Scientist: The target is beta-xylosidase from Actinomycetes, possibly a single domain of it: MDRRARLWLEMSRSYHQKKDSLAALQTLQRATDISEESMRCHPLSRGIAGELVARGGRLVERDARSLATRLGLIV

The starting minibinder is: SELERELEREVRRGGDDGLVGRLTRVQERAVDRSPGSSDVVPRFRAALEAVARRHPELAPYVDSMTDFMRPLLQ

Predicted complex (target, then binder):
Amino acid sequence: MDRRARLWLEMSRSYHQKKDSLAALQTLQRATDISEESMRCHPLSRGIAGELVARGGRLVERDARSLATRLGLIV
Amino acid sequence: SELERELEREVRRGGDDGLVGRLTRVQERAVDRSPGSSDVVPRFRAALEAVARRHPELAPYVDSMTDFMRPLLQ
């Protein structure tokens, strides 16, 4: 995995743990823009995206669904 | 400010893409225009606060969006 993409993914996990859905989404989008194939295959990225769709709130909902679709999740 | 106008335009624009993605692109452009400068962070926050006064649904996210600016500088 690209080092930059891994950094963004790790930041996304940290924001997700803090319940900061917007920052978790923004960082995961950036990780995915850098290395979409790695994010599609990674259980952490797919898990965060799924939680953002389910519990991220109305402001992030459309972006979270679009991201989940990019990652191959059924949403 | 120009940044404020950009942010408000994206908030008002609507469309098929999601708001967060649109605002992220504004953040990225602002960073690209200010290479090596951390002054863009307080400028972005001030602009976002001004937009949030007119679009109150954004007010809870001002801190999160401002915080995202710092990793973009690196």
């Amino acid at each position: 995995m690209d080092r930059r993409a891994r950094l963004w993914l790790e930041m996304s996990r940290s924001y997700h743990q803090k319940k900061d859905s917007l920052a978790a989404l923004q960082t995961l989008q950036r990780a995915t823009d850098i290395s979409e194939e790695s994010m599609r295959c990674h259980p952490l990225s797919r898990g965060i995206a799924g939680e953002l769709v389910a519990r991220g709130g109305r402001l992030v909902e459309r972006d979270a669904r679009s991201l989940a679709t990019r990652l191959g999740l059924i949403v | 400010s120009e940044l404020e106008r950009e942010l408000e335009r994206e908030v008002r624009r609507g469309g098929d893409d999601g708001l967060v993605g649109r605002l992220t692109r504004v953040q990225e452009r602002a960073v690209d225009r200010s290479p090596g400068s951390s002054d863009v962070v307080p400028r972005f926050r001030a602009a976002l606060e001004a937009v949030a006064r007119r679009h109150p649904e954004l007010a809870p996210y001002v801190d999160s969006m401002t915080d995202f600016m710092r990793p973009l500088l690196q």

Every structure and binding outcome here is a computed prediction, and none is a measurement.

What happens when the binder takes G21N and M65Q together?

Colleague: Predicted binding is much weaker. In the starting design, G21 in helix 2 makes a backbone hydrogen bond to target D63, and M65 in helix 4 rests against target L22. The new design has no reliable pose, and either replacement could be responsible. The start remains our template, the best design so far.

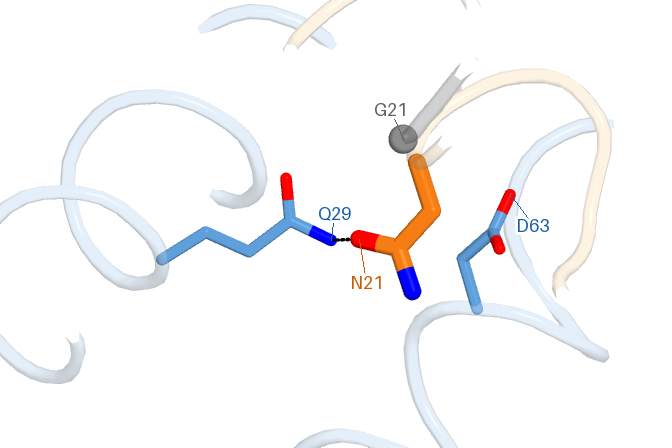
G21N near target Q29 and D63, with the old residue in gray, the new side chain in orange and target residues in blue. Here and below, any dashes link polar atoms that lie close in one sampled model; the text goes by what most predictions agree on, which may be fewer bonds.

Scientist: How does V20L, in helix 2, fare?

Colleague: It is far less likely to bind, by the model. Binder V20 nestles among target L25, Q26, V60 and D63, and its backbone bonds to D63. Leucine is also hydrophobic, yet the binder can no longer be placed with confidence. The site may be too tight for a longer side chain.

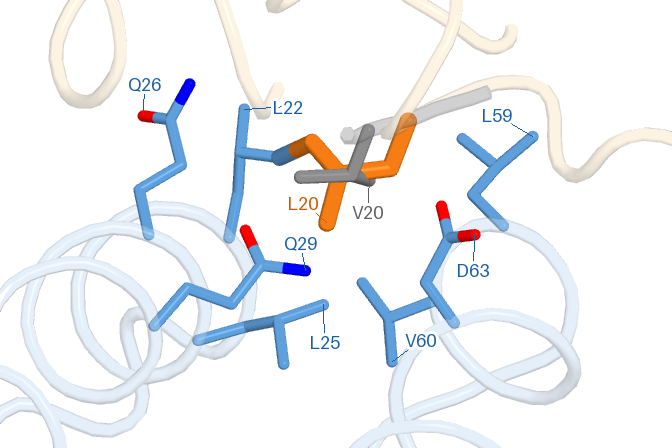
V20L among target L22, L25, Q26, V60 and D63.

Scientist: What about M65F with L72E, both in helix 4?

Colleague: Predicted binding is sharply reduced. The template's M65 touches target L22, while its L72 lies against target W8 and R30. This design gives no dependable pose. Putting a charge against tryptophan could be costly, as could replacing flexible methionine with a rigid ring, but the two effects aren't separated.

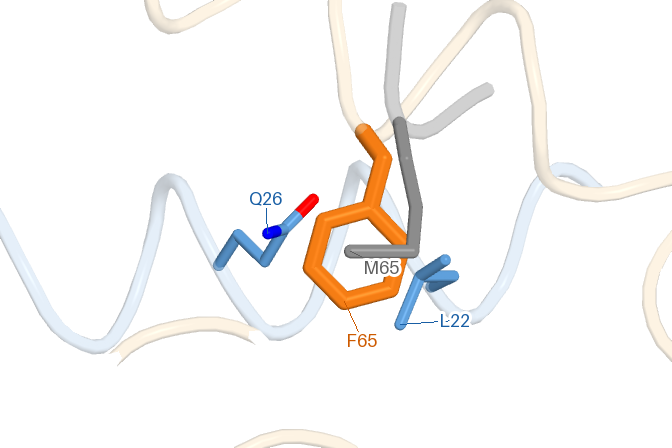
M65F beside target L22 and Q26.

Scientist: And D67P, in the same helix?

Colleague: The model makes binding much less likely. Binder D67 has no consistent contact with the target, yet proline leaves the pose uncertain. Proline lacks the backbone NH that helical hydrogen bonds need, so it probably distorts the helix that presents the binder's F68, P71 and L72.

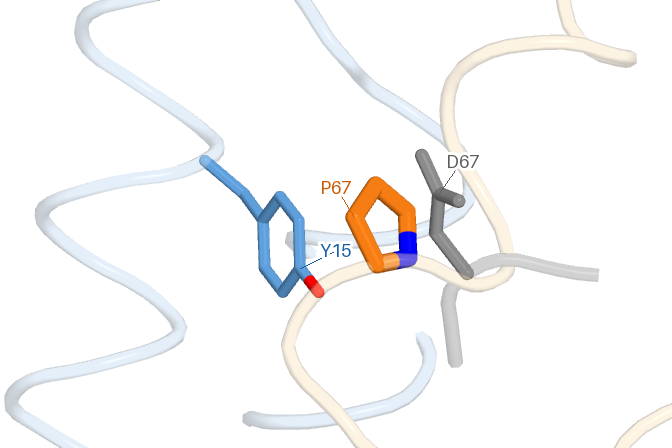
D67P with target Y15.

Scientist: What does G18D do in the loop before helix 2?

Colleague: It greatly weakens predicted binding. Binder G18 only grazes target R62 and D63, and with aspartate no clear pose emerges. Repulsion from target D63 is one possibility, though the neighbouring arginine could attract the same charge, so the contacts don't settle it.

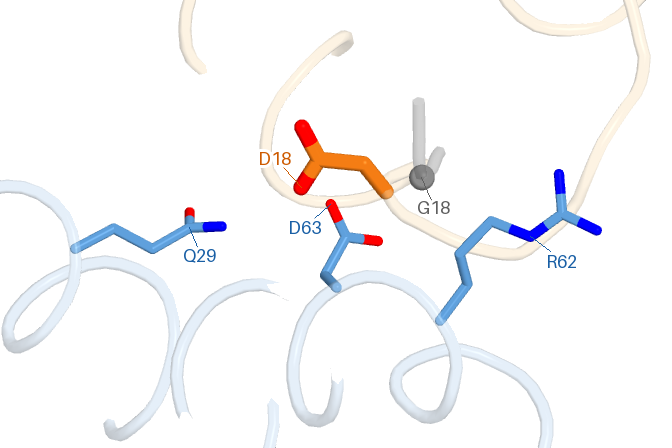
G18D laid onto the template's pose, near target Q29, R62 and D63.

Scientist: Suppose G18H is paired with S64Y.

Colleague: Again predicted binding is far weaker, with no trustworthy pose. Binder S64, in helix 4, hydrogen-bonds to target D20, and tyrosine would hold its hydroxyl much farther out, perhaps spoiling that bond. Histidine in the loop near target R62 and D63 may also contribute.

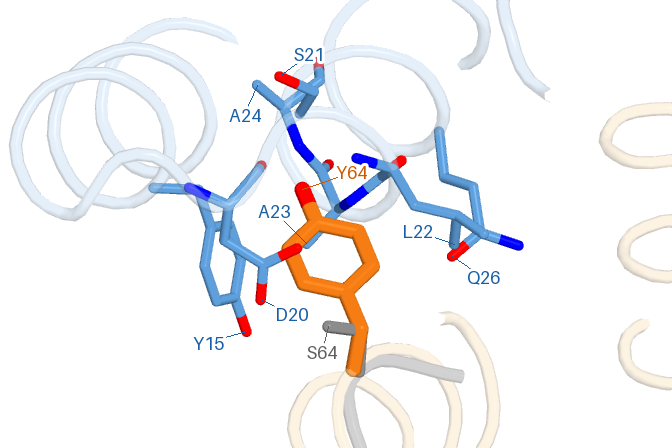
S64Y overlaid on the template's pose, near target Y15, D20, L22 and A23.

Scientist: How does V20N compare with the template?

Colleague: Its predicted binding is greatly reduced, and its placement is uncertain. Asparagine is close to valine in size, but would bring a polar amide to where valine meets target L25 and V60. Together with V20L, this suggests that both shape and hydrophobic character matter here.

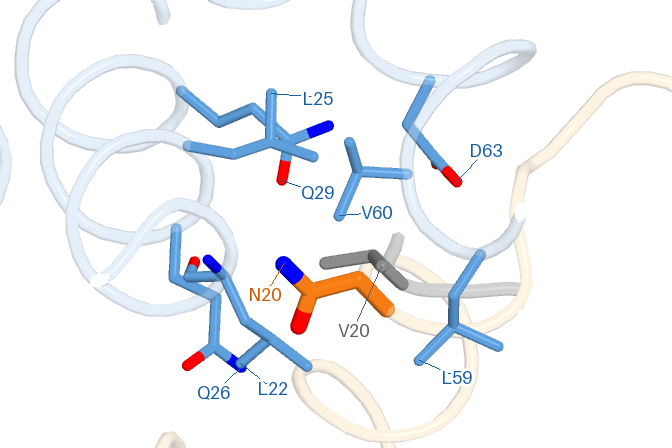
V20N superimposed on the template's pose, among target L25, Q26, V60 and D63.

Scientist: What comes of L19Y, early in helix 2?

Colleague: This design is less likely to bind, by the model. Binder L19 bonds to target D63 through its backbone, which tyrosine could in principle do too. Still, no firm pose is found, and the contacts leave the loss unexplained.

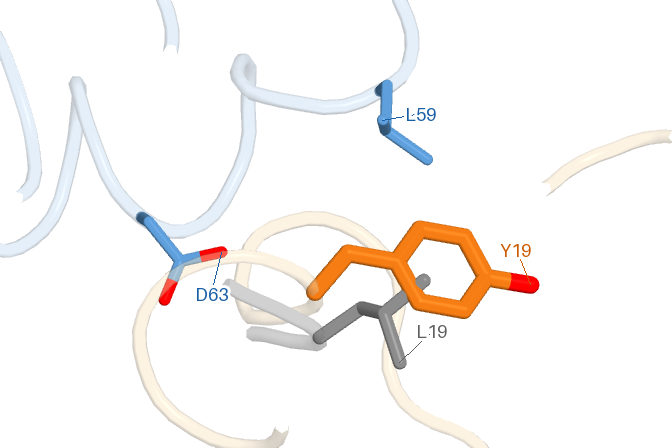
L19Y laid onto the template's pose, beside target L59 and D63.

Scientist: And T24N together with S64K?

Colleague: Predicted binding is weaker. Both original residues make hydrogen bonds, binder T24 in helix 2 to target Q26 and binder S64 to target D20. The replacements are polar too but reach farther, which may upset the geometry. Without a reliable pose or separate designs, neither can be singled out.

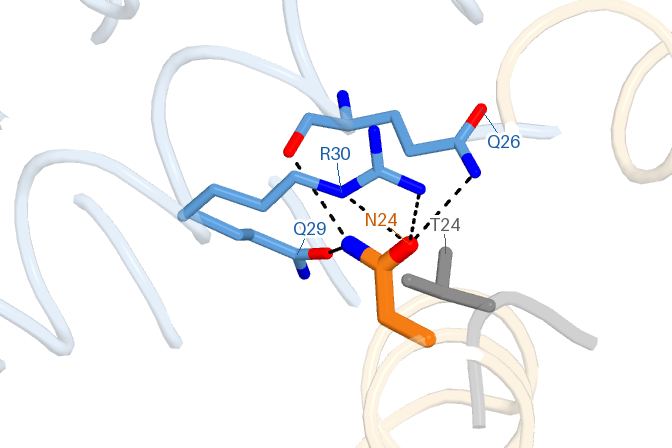
T24N near target Q26, Q29 and R30.

Scientist: What is the effect of G18Y?

Colleague: Predicted binding is essentially unchanged. Where glycine hardly reaches target R62 and D63, tyrosine lies against both, and binder D17 gains a salt bridge to target R62. So the loop can accept a large residue, but extra contacts need not bring a benefit. The starting design is still the template.

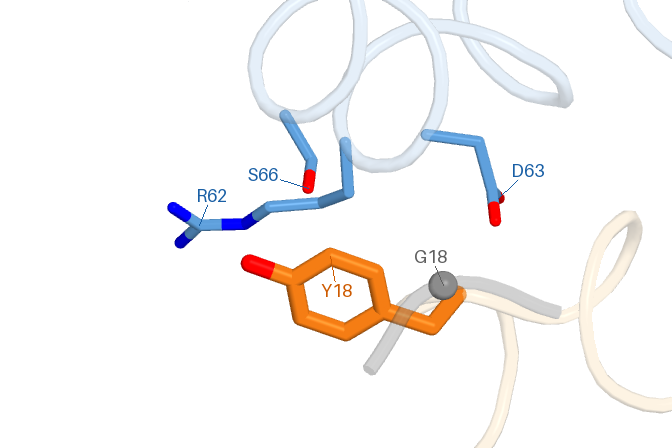
G18Y with target R62, D63 and S66.

Scientist: What does the model make of L72I?

Colleague: It predicts much weaker binding. Binder L72 sits against target W8 and R30, and with isoleucine the pose becomes doubtful. The two residues are the same size, but isoleucine branches closer to the backbone, which may fit this surface or the helix less well.

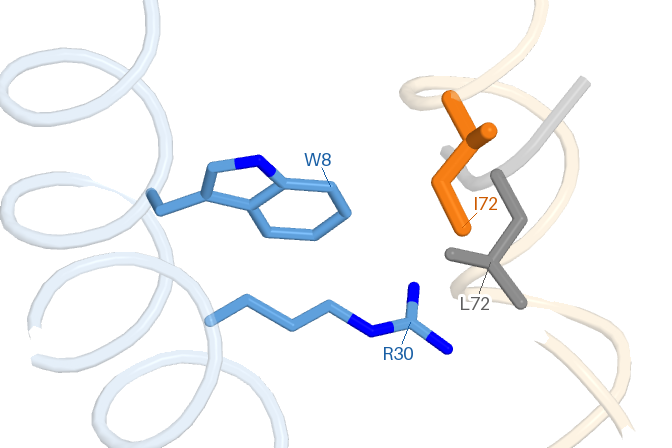
L72I beside target W8 and R30.

Scientist: How about G21R?

Colleague: Predicted binding is much stronger. Binder R21 keeps glycine's backbone hydrogen bond to target D63 and adds a salt bridge to target D33, while binder L19 gains contact with target L59. The long, positive side chain reaches an acid that glycine cannot, which probably outweighs its closeness to the like charge of target R70. This design becomes the template.

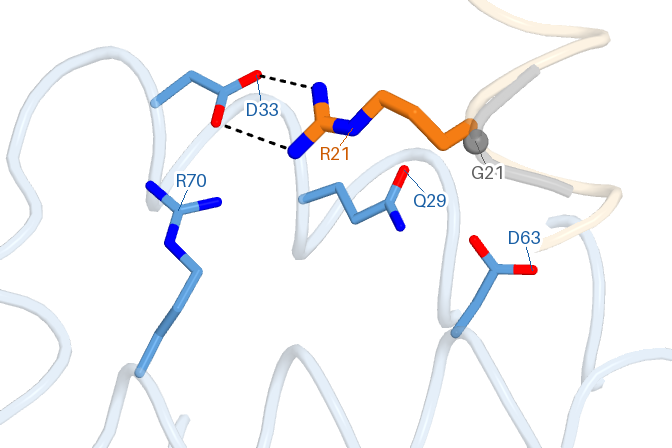
G21R with target Q29, D33, D63 and R70.

Scientist: On that template, what does L72T do?

Colleague: It reduces predicted binding. Threonine keeps no regular contact where leucine meets target W8 and R30, probably because it is shorter and more polar. Binder M65 gains contact with target Q26 and binder D67 bonds to target Y15, but binder V20 loses target V60. The template keeps L72.

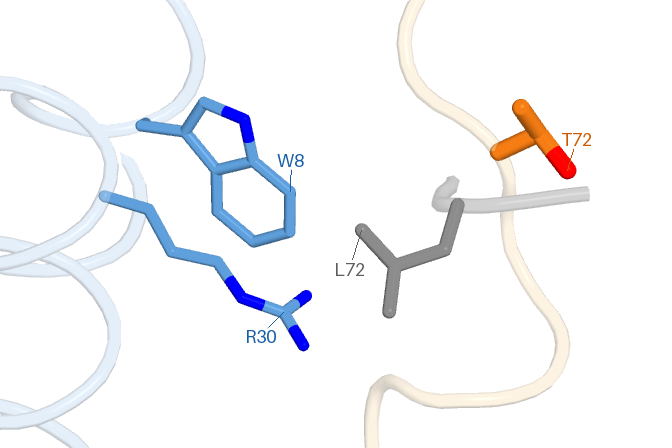
L72T near target W8 and R30.

Scientist: What follows from L19M with F68H?

Colleague: Predicted binding is improved. Binder M19 retains the backbone bond to target D63 but gives up leucine's contact with target L59. In helix 4, F68 lies against target W8, Q26, T27 and R30, whereas the smaller, more polar H68 meets target A23.

Elsewhere, binder P60 now touches target L59, binder Y61 bonds to that residue's backbone, and binder S64 trades its bond to target D20 for contact with target L22. Binder D16 loses a backbone bond to target R62, and binder V20 loses target V60. Helix 4 may be settling more favorably, though neither replacement can take the credit alone. Both enter the template.

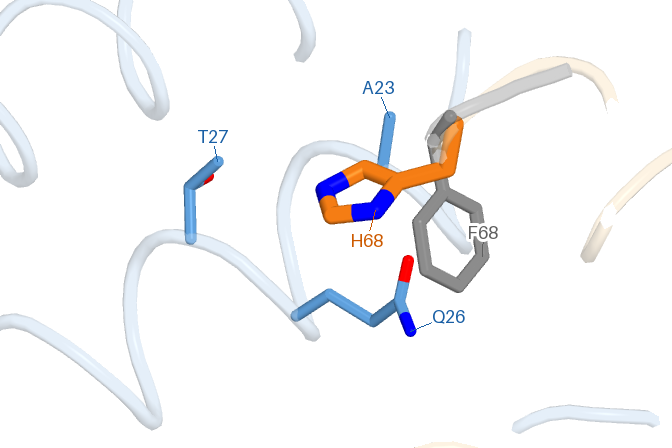
F68H with the old binder laid onto the new pose, near target A23, Q26 and T27.

Scientist: And if that template takes V20F?

Colleague: Binding becomes far less likely, by the model. Binder V20 is now surrounded by target L22, L25, Q26 and D63, and phenylalanine yields no convincing pose. As with leucine, excess bulk is the likely problem, and it may also pull the backbone away from its bond to target D63. Valine stays.

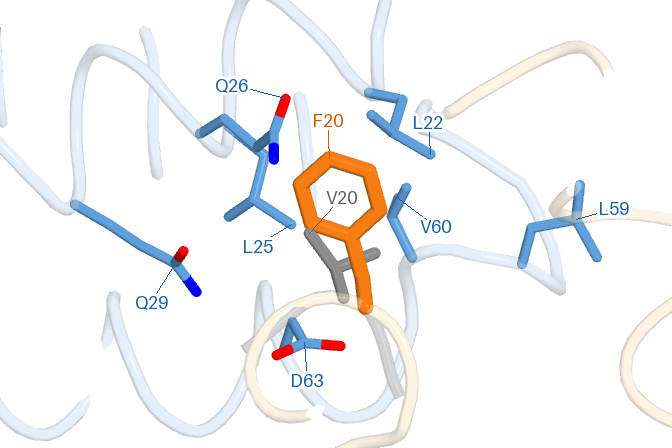
V20F overlaid on the template's pose, among target L22, L25, Q26 and D63.

Scientist: What about Y61L and P71L, both in helix 4?

Colleague: Together they strengthen predicted binding. Binder L61 cannot make tyrosine's hydrogen bond to the backbone of target L59, but still touches that residue and adds target L22. Binder L71 keeps proline's contacts with target W8 and M11 and extends to Y15. Meanwhile binder H68 exchanges target A23 for W8, and binder M65 loses target L22.

Leucine plausibly suits both hydrophobic patches, and removing proline may steady the helix, though the separate contributions are unknown. The template takes both replacements.

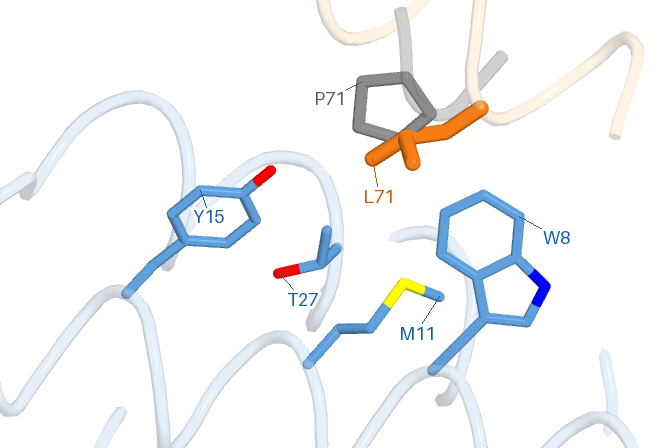
P71L with target W8, M11, Y15 and T27.

Scientist: How does R21F with P60V turn out?

Colleague: Predicted binding falls steeply. Binder F21 keeps the backbone bond to target D63 and leans on target Q29, but cannot form arginine's salt bridge to target D33. Binder V60 only brushes target L59, where proline rests against it. Binder V20 also loses target Q26, and binder H68 loses target T27.

Binder R25 picks up a bridge to target D33, close to target R70, apparently without making up the difference. Losing R21 is a plausible cause given G21R, but P60V may share the blame. Neither is kept.

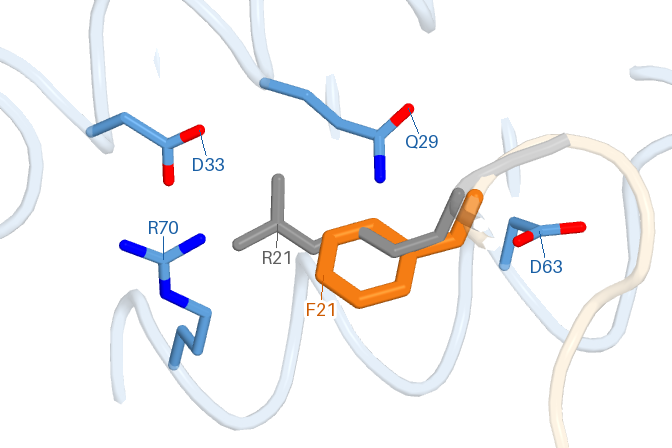
R21F near target Q29, D33, D63 and R70.

Scientist: And G18R?

Colleague: Predicted binding is reduced. Arginine lies against target D63 and S66, where glycine only skims R62 and D63, and binder D17 gains contact with target R62. However, binder G15 loses its backbone bond to target R62, and binder V20 and L61 lose target Q26 and L59 respectively. The new loop contacts seem to come at the expense of existing ones, so G18 stays.

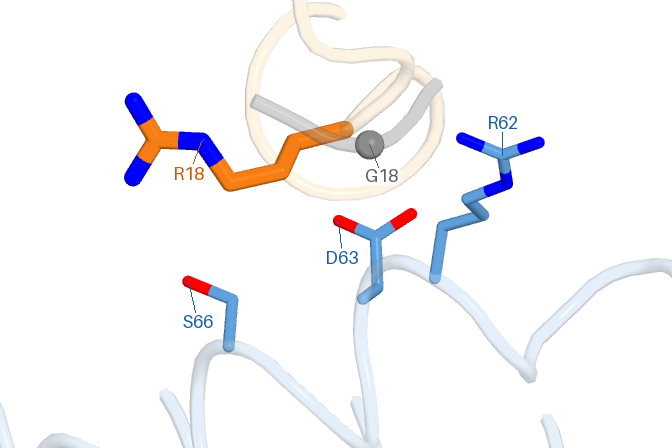
G18R beside target R62, D63 and S66.

Scientist: Which design is best overall?

Colleague: The one carrying L19M, G21R, Y61L, F68H and P71L. Its interface is modelled with confidence, and its predicted binding is much stronger than the starting design's. Its sequence is: SELERELEREVRRGGDDGMVRRLTRVQERAVDRSPGSSDVVPRFRAALEAVARRHPELAPLVDSMTDHMRLLLQ

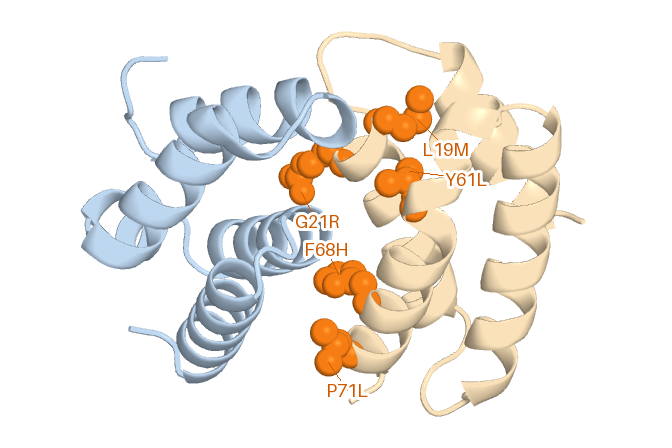
The whole final complex, with the target in pale blue, the binder in pale orange and side chains that differ from the start as orange spheres.

Scientist: So what does this target want from a binder?

Colleague: The predictions favor two helices with different jobs. Helix 2 offers backbone hydrogen bonds from positions 19 to 21 to target D63. It does best with a compact, hydrophobic valine at 20 and an arginine at 21 that reaches target D33. Binder T24 and Q27 add hydrogen bonds to target Q26, and binder E28 pairs with target R30, though none of those three is tested alone.

Helix 4 supplies mostly nonpolar packing. The favored design sets P60, L61 and S64 against the target's L22 and L59 patch, L71 against target W8, M11 and Y15, and L72 against target W8 and R30. Binder H68 meets target W8, Q26 and T27. The support for M19 with H68, and for L61 with L71, applies only to the pairs.

The predictions argue against larger or polar residues at binder position 20, isoleucine or threonine at 72, proline at 67, tyrosine at 19, and aspartate or arginine at 18. They favor adding a complementary partner, such as arginine for target D33, while preserving the backbone bonds to target D63 and the close fit of binder V20 and L72.